# Nanobody design against a Nostocales type I restriction enzyme R protein N-terminal domain-containing protein

Target sequence: MRTMEAAQFQIPNYVADIIVLDKDEQIVLLVEVKSTEVEGKVAKQQAITQLNSYLQNEIKNNHLFLVDEMFLMLVNLRDIEIFKWNGKNLSESLIAIKTANILSHYDPEFSDRKILGLYLETLVEAWLRDLAYHWKSEMPPASDNLAAIGLLQKLQGGTTQKI

Starting nanobody, numbered sequentially along the chain: EVQLVESGGGVVQPGGSLRLSCAASGFTRGVIALSWVRQAPGKGPEWVSSISLKGRRTLYADSVKGRFTISRDNSKNTLYLQMNSLRPEDTALYYCARDRLRGLRLYFDYSSQGTLVTVSS

A model of the two together, with the target as the first chain:
Amino acid sequence: MRTMEAAQFQIPNYVADIIVLDKDEQIVLLVEVKSTEVEGKVAKQQAITQLNSYLQNEIKNNHLFLVDEMFLMLVNLRDIEIFKWNGKNLSESLIAIKTANILSHYDPEFSDRKILGLYLETLVEAWLRDLAYHWKSEMPPASDNLAAIGLLQKLQGGTTQKI
Amino acid sequence: EVQLVESGGGVVQPGGSLRLSCAASGFTRGVIALSWVRQAPGKGPEWVSSISLKGRRTLYADSVKGRFTISRDNSKNTLYLQMNSLRPEDTALYYCARDRLRGLRLYFDYSSQGTLVTVSS
């Protein structure tokens, strides 16, 4: 049995802000972190359209994400939104929660300070790791919402990785 | 551990067709997909096509898109590659592989045997 890294086979690589693997090392969640806020119904629809284009152009043809389904999370300073990708189509928003309601648990002054993009990523990863192995909380913020869509169960015992 | 055994190669004229089969079993940690890779004489290995474990997603190299079809029969643990409109440049030793994700790097695990496809007049 031979093993070769896929890059030797002319397969394009792609990068995401945070990738979450389950306990079996399968990709279950892709997280994109944006430092800008998007407001209004028209702006939200534009963000969803851009996310769909991103999926079609960057994820759909990327071997790293050749999975039958996964969740997608879009995080900015105002909102965290979660979607499901079934390999062909992106669902409607499954969860939309205020970012401060989640991340104030890990930084009580979140709403009162300027949050830079790398720090936002750090706080999101802290939350995801708390969901995975409970380093801070037995029931991290939004646990019930994530359970309702089936994501919490997949996060148990998983890991986060940055690119 | 995954066992990978290819068959179905042979000699065919340009424009012809062949169907490759691979007996593939494996639920090894990190396996996300199954693939066909090929190696032509004097060339480096080339990825051909991939299919996700439940078959919901397929990918093809540009050089074979529209001519080759990857499929899987989960009831028989068999991976297929239907090759149509074959060209002399498709001549290669074809391997089935498991696509394994580890530390955000993708690896192909495949046998040393493969099945030979020769396209010549």

All structures and outcomes here are computed predictions, judged at the binding interface, and none is measured.

## The Asp68 region and the target's N-terminus

The first design gives the binder arginine in place of Lys54, tyrosine in place of Arg57 and serine in place of Leu106. It would seem that these swaps leave predicted affinity lower.

Originally, Lys54 lies against target Asp68, Arg57 hydrogen-bonds to the backbone of target Phe65, and Leu106 rests on target Ala6 and His63. Serine offers much less nonpolar surface than leucine, but the variant cannot be placed reliably and no single swap can be blamed. The starting sequence remains the working design.

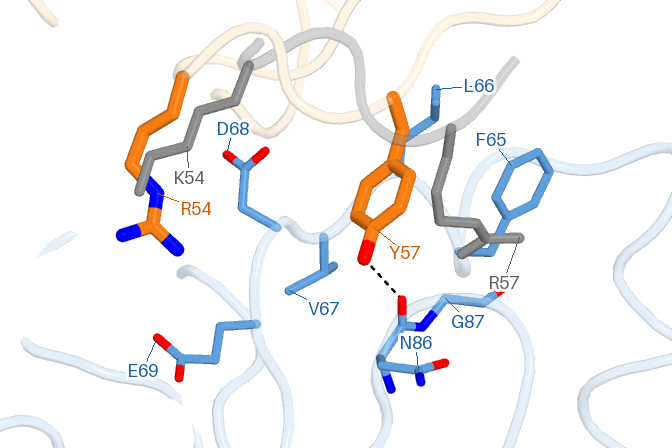
Tyrosine in place of Arg57 and arginine in place of Lys54 near target Phe65, Leu66 and Asp68, with old side chains gray, new ones orange and target residues blue. Only one of the repeated predictions is pictured each time, with dashes for its possible hydrogen bonds; the description keeps to bonds found in a majority of the models.

With glutamate in place of Arg57 and alanine in place of Tyr110, the binder's predicted affinity falls.

The new binding geometry is uncertain. Glutamate cannot donate arginine's hydrogen bond to target Phe65 and brings negative charge toward an acidic region, while alanine removes the ring that lies on target Arg2. Either could matter, and neither is kept.

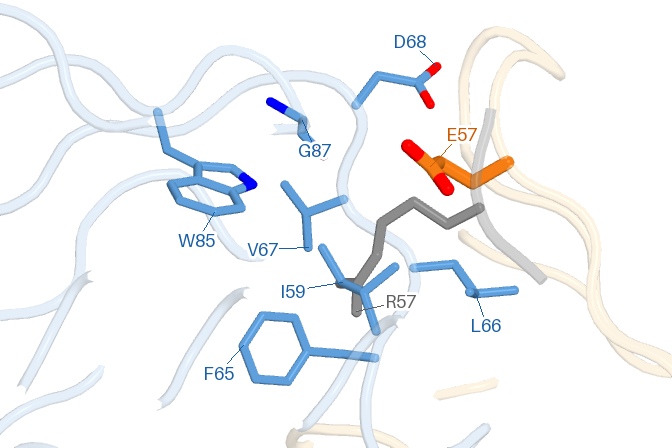
Glutamate in place of Arg57, near target Phe65, Leu66, Asp68 and Gly87.

After the binder takes threonine in place of Val31, glycine in place of Leu53 and leucine in place of Lys54, predicted binding improves.

Leu53 only grazes target Asp68, whereas Gly53 hydrogen-bonds to it through the backbone. Leu54 retains lysine's backbone bond and packing there, so those contacts need no positive charge. Thr31 loses valine's backbone bond to target Gln26, but binder Thr28 and Ile32 gain contacts with target Asp24. The credit cannot be divided, and all three swaps enter the working design.

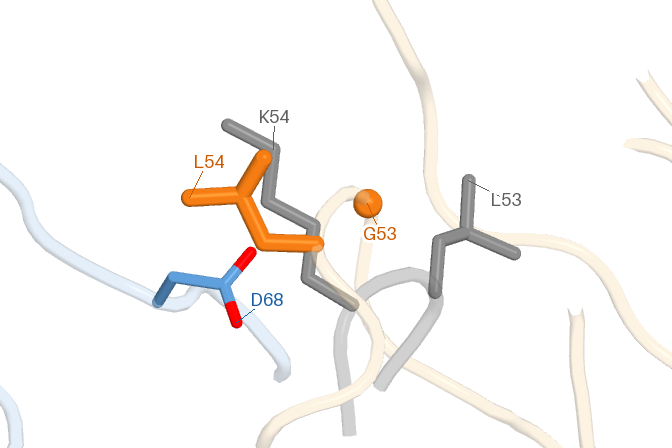
Leucine in place of Lys54 and glycine in place of Leu53, beside target Asp68.

The next design has histidine in place of binder Tyr110, and its modelled binding is on par with the working design's.

Histidine keeps the backbone hydrogen bond to target Arg2 and still lies against Arg2 and Met4, though no longer Thr3. A smaller ring appears sufficient, but with no advantage to it, tyrosine stays.

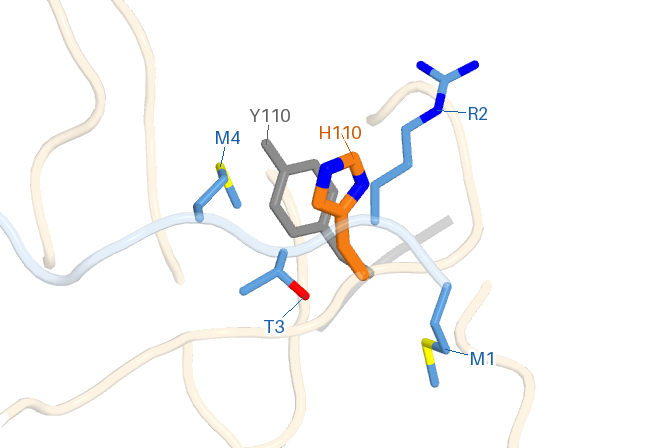
Histidine in place of Tyr110, along target Met1 to Met4.

## The acidic loop around Asp24

This design puts valine in place of Thr28 and threonine in place of Ile32 on the binder; computed affinity increases.

Thr28 touches target Lys23 and hydrogen-bonds to Asp24, while Val28 bonds to Asp24 through its backbone. Thr32 keeps isoleucine's contact with target Gln26 but not with Asp24. A smaller, polar residue may suit this polar loop, although the contacts do not clearly explain the gain. Both swaps are carried forward.

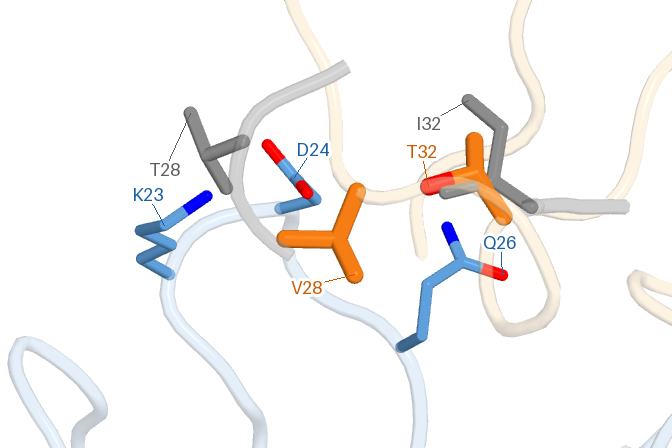
Valine in place of Thr28 and threonine in place of Ile32, near target Lys23, Asp24 and Gln26.

## The binder's CDR3 and CDR1 loops

Introduced into the working design, aspartate in place of Tyr107 produces a large loss in predicted binding.

The tyrosine lies across target Thr3 and Glu5, and the variant has no dependable placement. Losing the ring and setting a negative charge beside Glu5 are both plausible causes. Tyr107 stays.

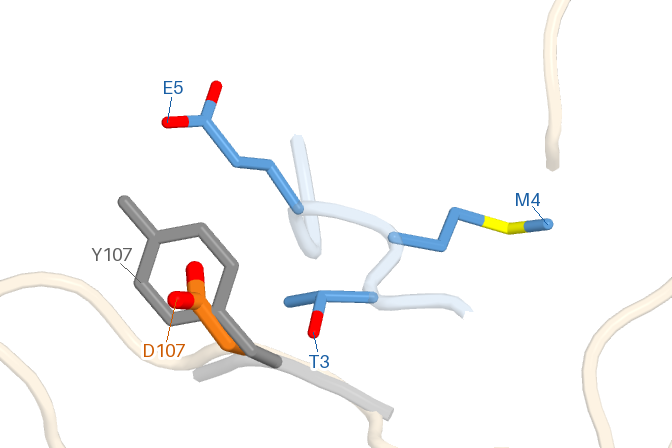
Aspartate in place of Tyr107, near target Thr3, Met4 and Glu5.

It would seem that phenylalanine in place of binder Arg29 leaves expected affinity far lower.

Arg29 forms a salt bridge with target Glu25 in the starting complex, but has no consistent partner in the working design. The variant's position on the target is uncertain, so direct contacts do not explain the loss. The swap is dropped.

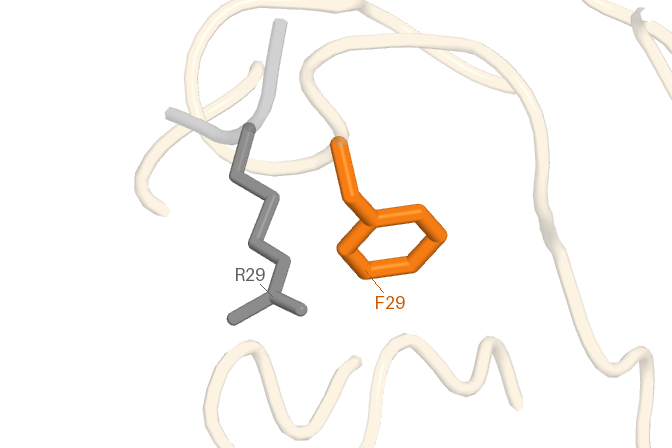
Phenylalanine in place of Arg29, overlaid on the earlier design's pose, with no target residue near enough to draw.

For the design with tyrosine in place of Leu104, predicted affinity falls steeply.

Leucine sits in a hydrophobic patch formed by target Ile11, Val15, Ile19 and Ile163. Tyrosine keeps only Ile163 and adds a hydrogen bond to the backbone of target Lys162. That bond apparently cannot repay the lost nonpolar packing, and leucine is retained.

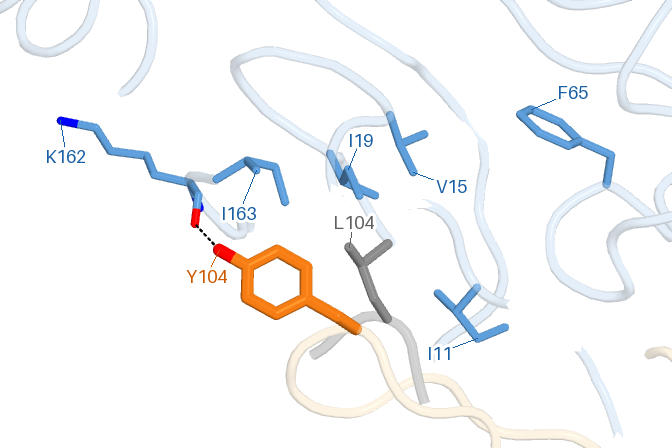
Tyrosine in place of Leu104, with target Ile11, Val15, Ile19, Lys162 and Ile163.

With tyrosine in place of binder Arg105, modelled binding is greatly reduced.

Arg105 forms a salt bridge with target Glu5, which neutral tyrosine cannot reproduce. This is a likely cause, though the variant yields no trustworthy complex to inspect. Arginine stays.

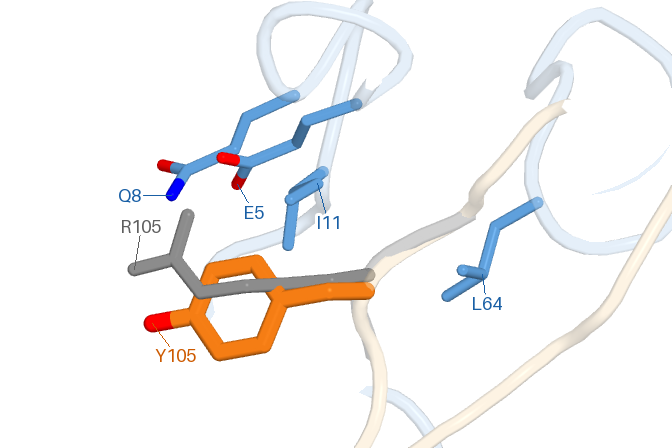
Tyrosine in place of Arg105, near target Glu5, Gln8 and Ile11.

Next comes lysine in place of binder Arg100, and predicted binding is much weaker than the working design's.

Both residues lie against target Glu25 and form a salt bridge with it. Elsewhere, binder Leu104 loses touch with target Ile11, but this hardly explains so large a drop. Arginine's broader charged group may hold the loop in a way lysine cannot, and it is kept.

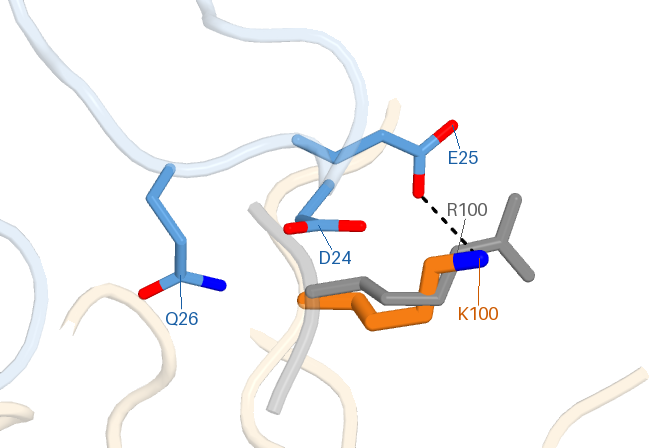
Lysine in place of Arg100, beside target Asp24, Glu25 and Gln26.

## Backbone contacts at Asp68, Gln161 and Arg2

Here the binder has histidine in place of Gly53; computed affinity decreases.

The backbone bond to target Asp68 survives, and histidine adds no contact. Glycine may allow a loop shape that bulkier residues resist, which would also fit the earlier gain when leucine left this position. Gly53 remains.

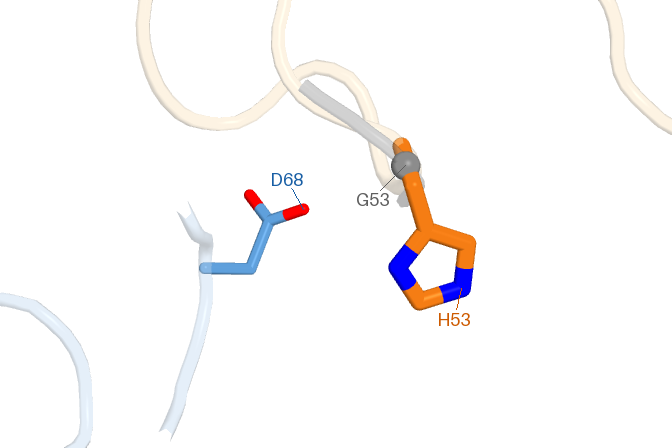
Histidine in place of Gly53, beside target Asp68.

Introduced together into the working design, aspartate in place of Thr32, threonine in place of Gly103 and tryptophan in place of Tyr110 produce a loss in predicted binding.

Asp32 only brushes target Gln26, where threonine rests against it, and Thr103 lacks glycine's backbone bond to target Gln161. Binder Val28 and Ala33 also lose their backbone bonds to the acidic loop. Trp110 reproduces tyrosine's contacts, which points toward the other swaps without isolating either. None is kept.

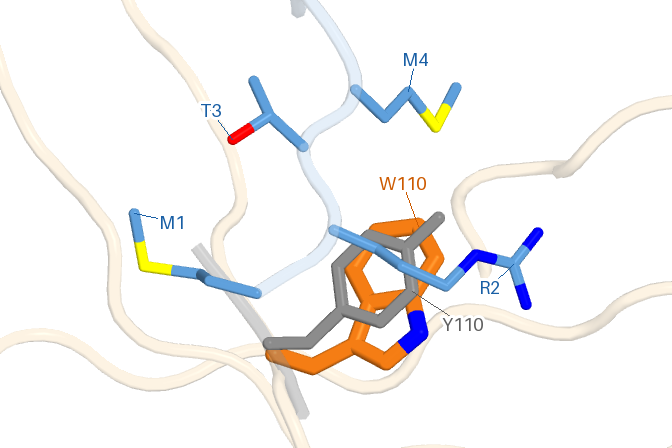
Tryptophan in place of Tyr110, along target Met1 to Met4.

## The surface around Ala6 and Phe9

It would seem that isoleucine in place of Thr58 and tyrosine in place of Leu106 leave the binder's predicted affinity about where it was.

Position 58 makes no lasting target contact with either residue. Tyr106 keeps the backbone bond to target Ala6 and the contact with Phe9, while trading packing on Ala6 for Ile11 and His63. The trade appears roughly even, and the working design is unchanged.

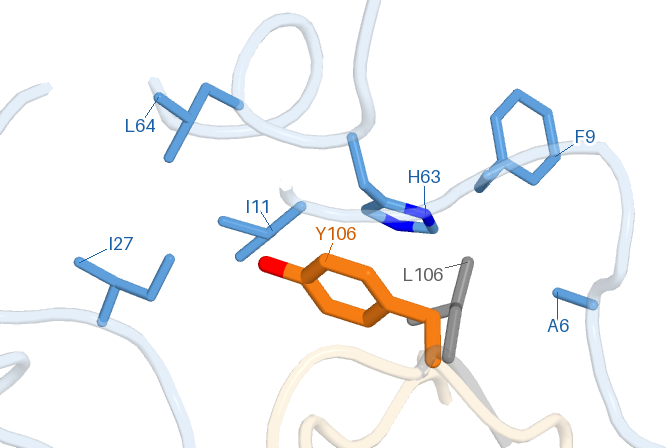
Tyrosine in place of Leu106, near target Ala6, Phe9, Ile11 and His63.

For the design combining phenylalanine in place of Arg29, isoleucine in place of Thr58 and tyrosine in place of Leu106, expected affinity falls relative to the working design.

Tyr106 again bonds to target Ala6, and positions 29 and 58 have no steady partners. Only Phe29 separates this design from the preceding one, so it is the likely cause. Binder Val28 loses its bond to target Asp24, suggesting an indirect effect on CDR1. These swaps are set aside.

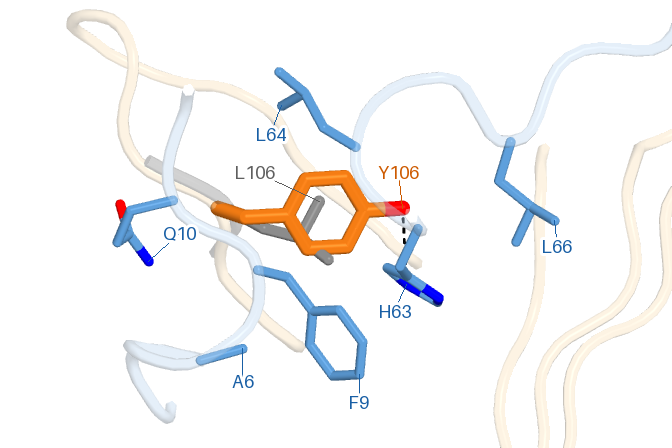
Tyrosine in place of Leu106, near target Ala6, Phe9, His63 and Leu64.

With leucine in place of binder Phe108, predicted binding is greatly improved.

Leucine keeps the backbone bond to target Met4 and the contact with Ala6, but no longer presses on Met4. Elsewhere, binder Ser50, Arg57 and Leu59 gain contacts with target Leu66, Phe65 and Phe9 respectively, while binder Arg56 loses a bond to target Asp68 and Leu59 leaves target His63. The smaller side chain may let the nanobody settle better against that nonpolar surface. The swap is kept.

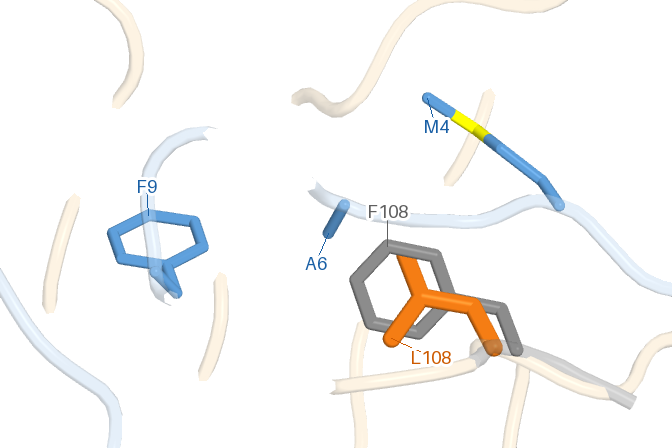
Leucine in place of Phe108, near target Met4, Ala6 and Phe9.

## The whole interface

The best design combines Val28, Thr31, Thr32, Gly53, Leu54 and Leu108. Its interface is modelled with confidence, and its predicted binding is far stronger than the starting nanobody's.

Final sequence: EVQLVESGGGVVQPGGSLRLSCAASGFVRGTTALSWVRQAPGKGPEWVSSISGLGRRTLYADSVKGRFTISRDNSKNTLYLQMNSLRPEDTALYYCARDRLRGLRLYLDYSSQGTLVTVSS

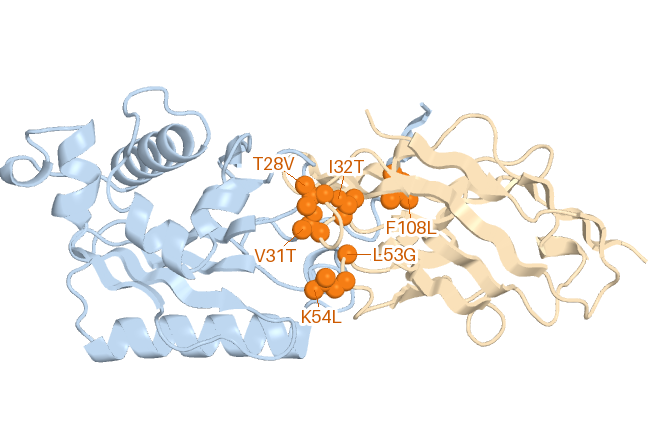
The final complex, with the target pale blue, the binder pale orange and side chains that differ from the start as orange spheres.

The predictions favor a binder whose positions 106, 108 and 110 pair backbone to backbone with target Ala6, Met4 and Arg2. Leucine is preferred to phenylalanine at 108, while 106 appears to accept leucine or tyrosine, and 110 tyrosine or histidine. Other CDR3 positions look more demanding: Arg100 for target Glu25, Leu104 for the hydrophobic patch, and Arg105 and Tyr107 beside target Glu5.

In the other binder loops, the models favor Gly53 with Leu54 at target Asp68, and Val28 with Thr32 at the acidic loop. Arg57 is probably worth keeping, though it is never swapped alone. The predictions argue against aspartate at binder position 107, tyrosine at 104 or 105, histidine at 53, and even two seemingly harmless choices: lysine at 100, which preserves the charge, and phenylalanine at 29, which removes no steady contact.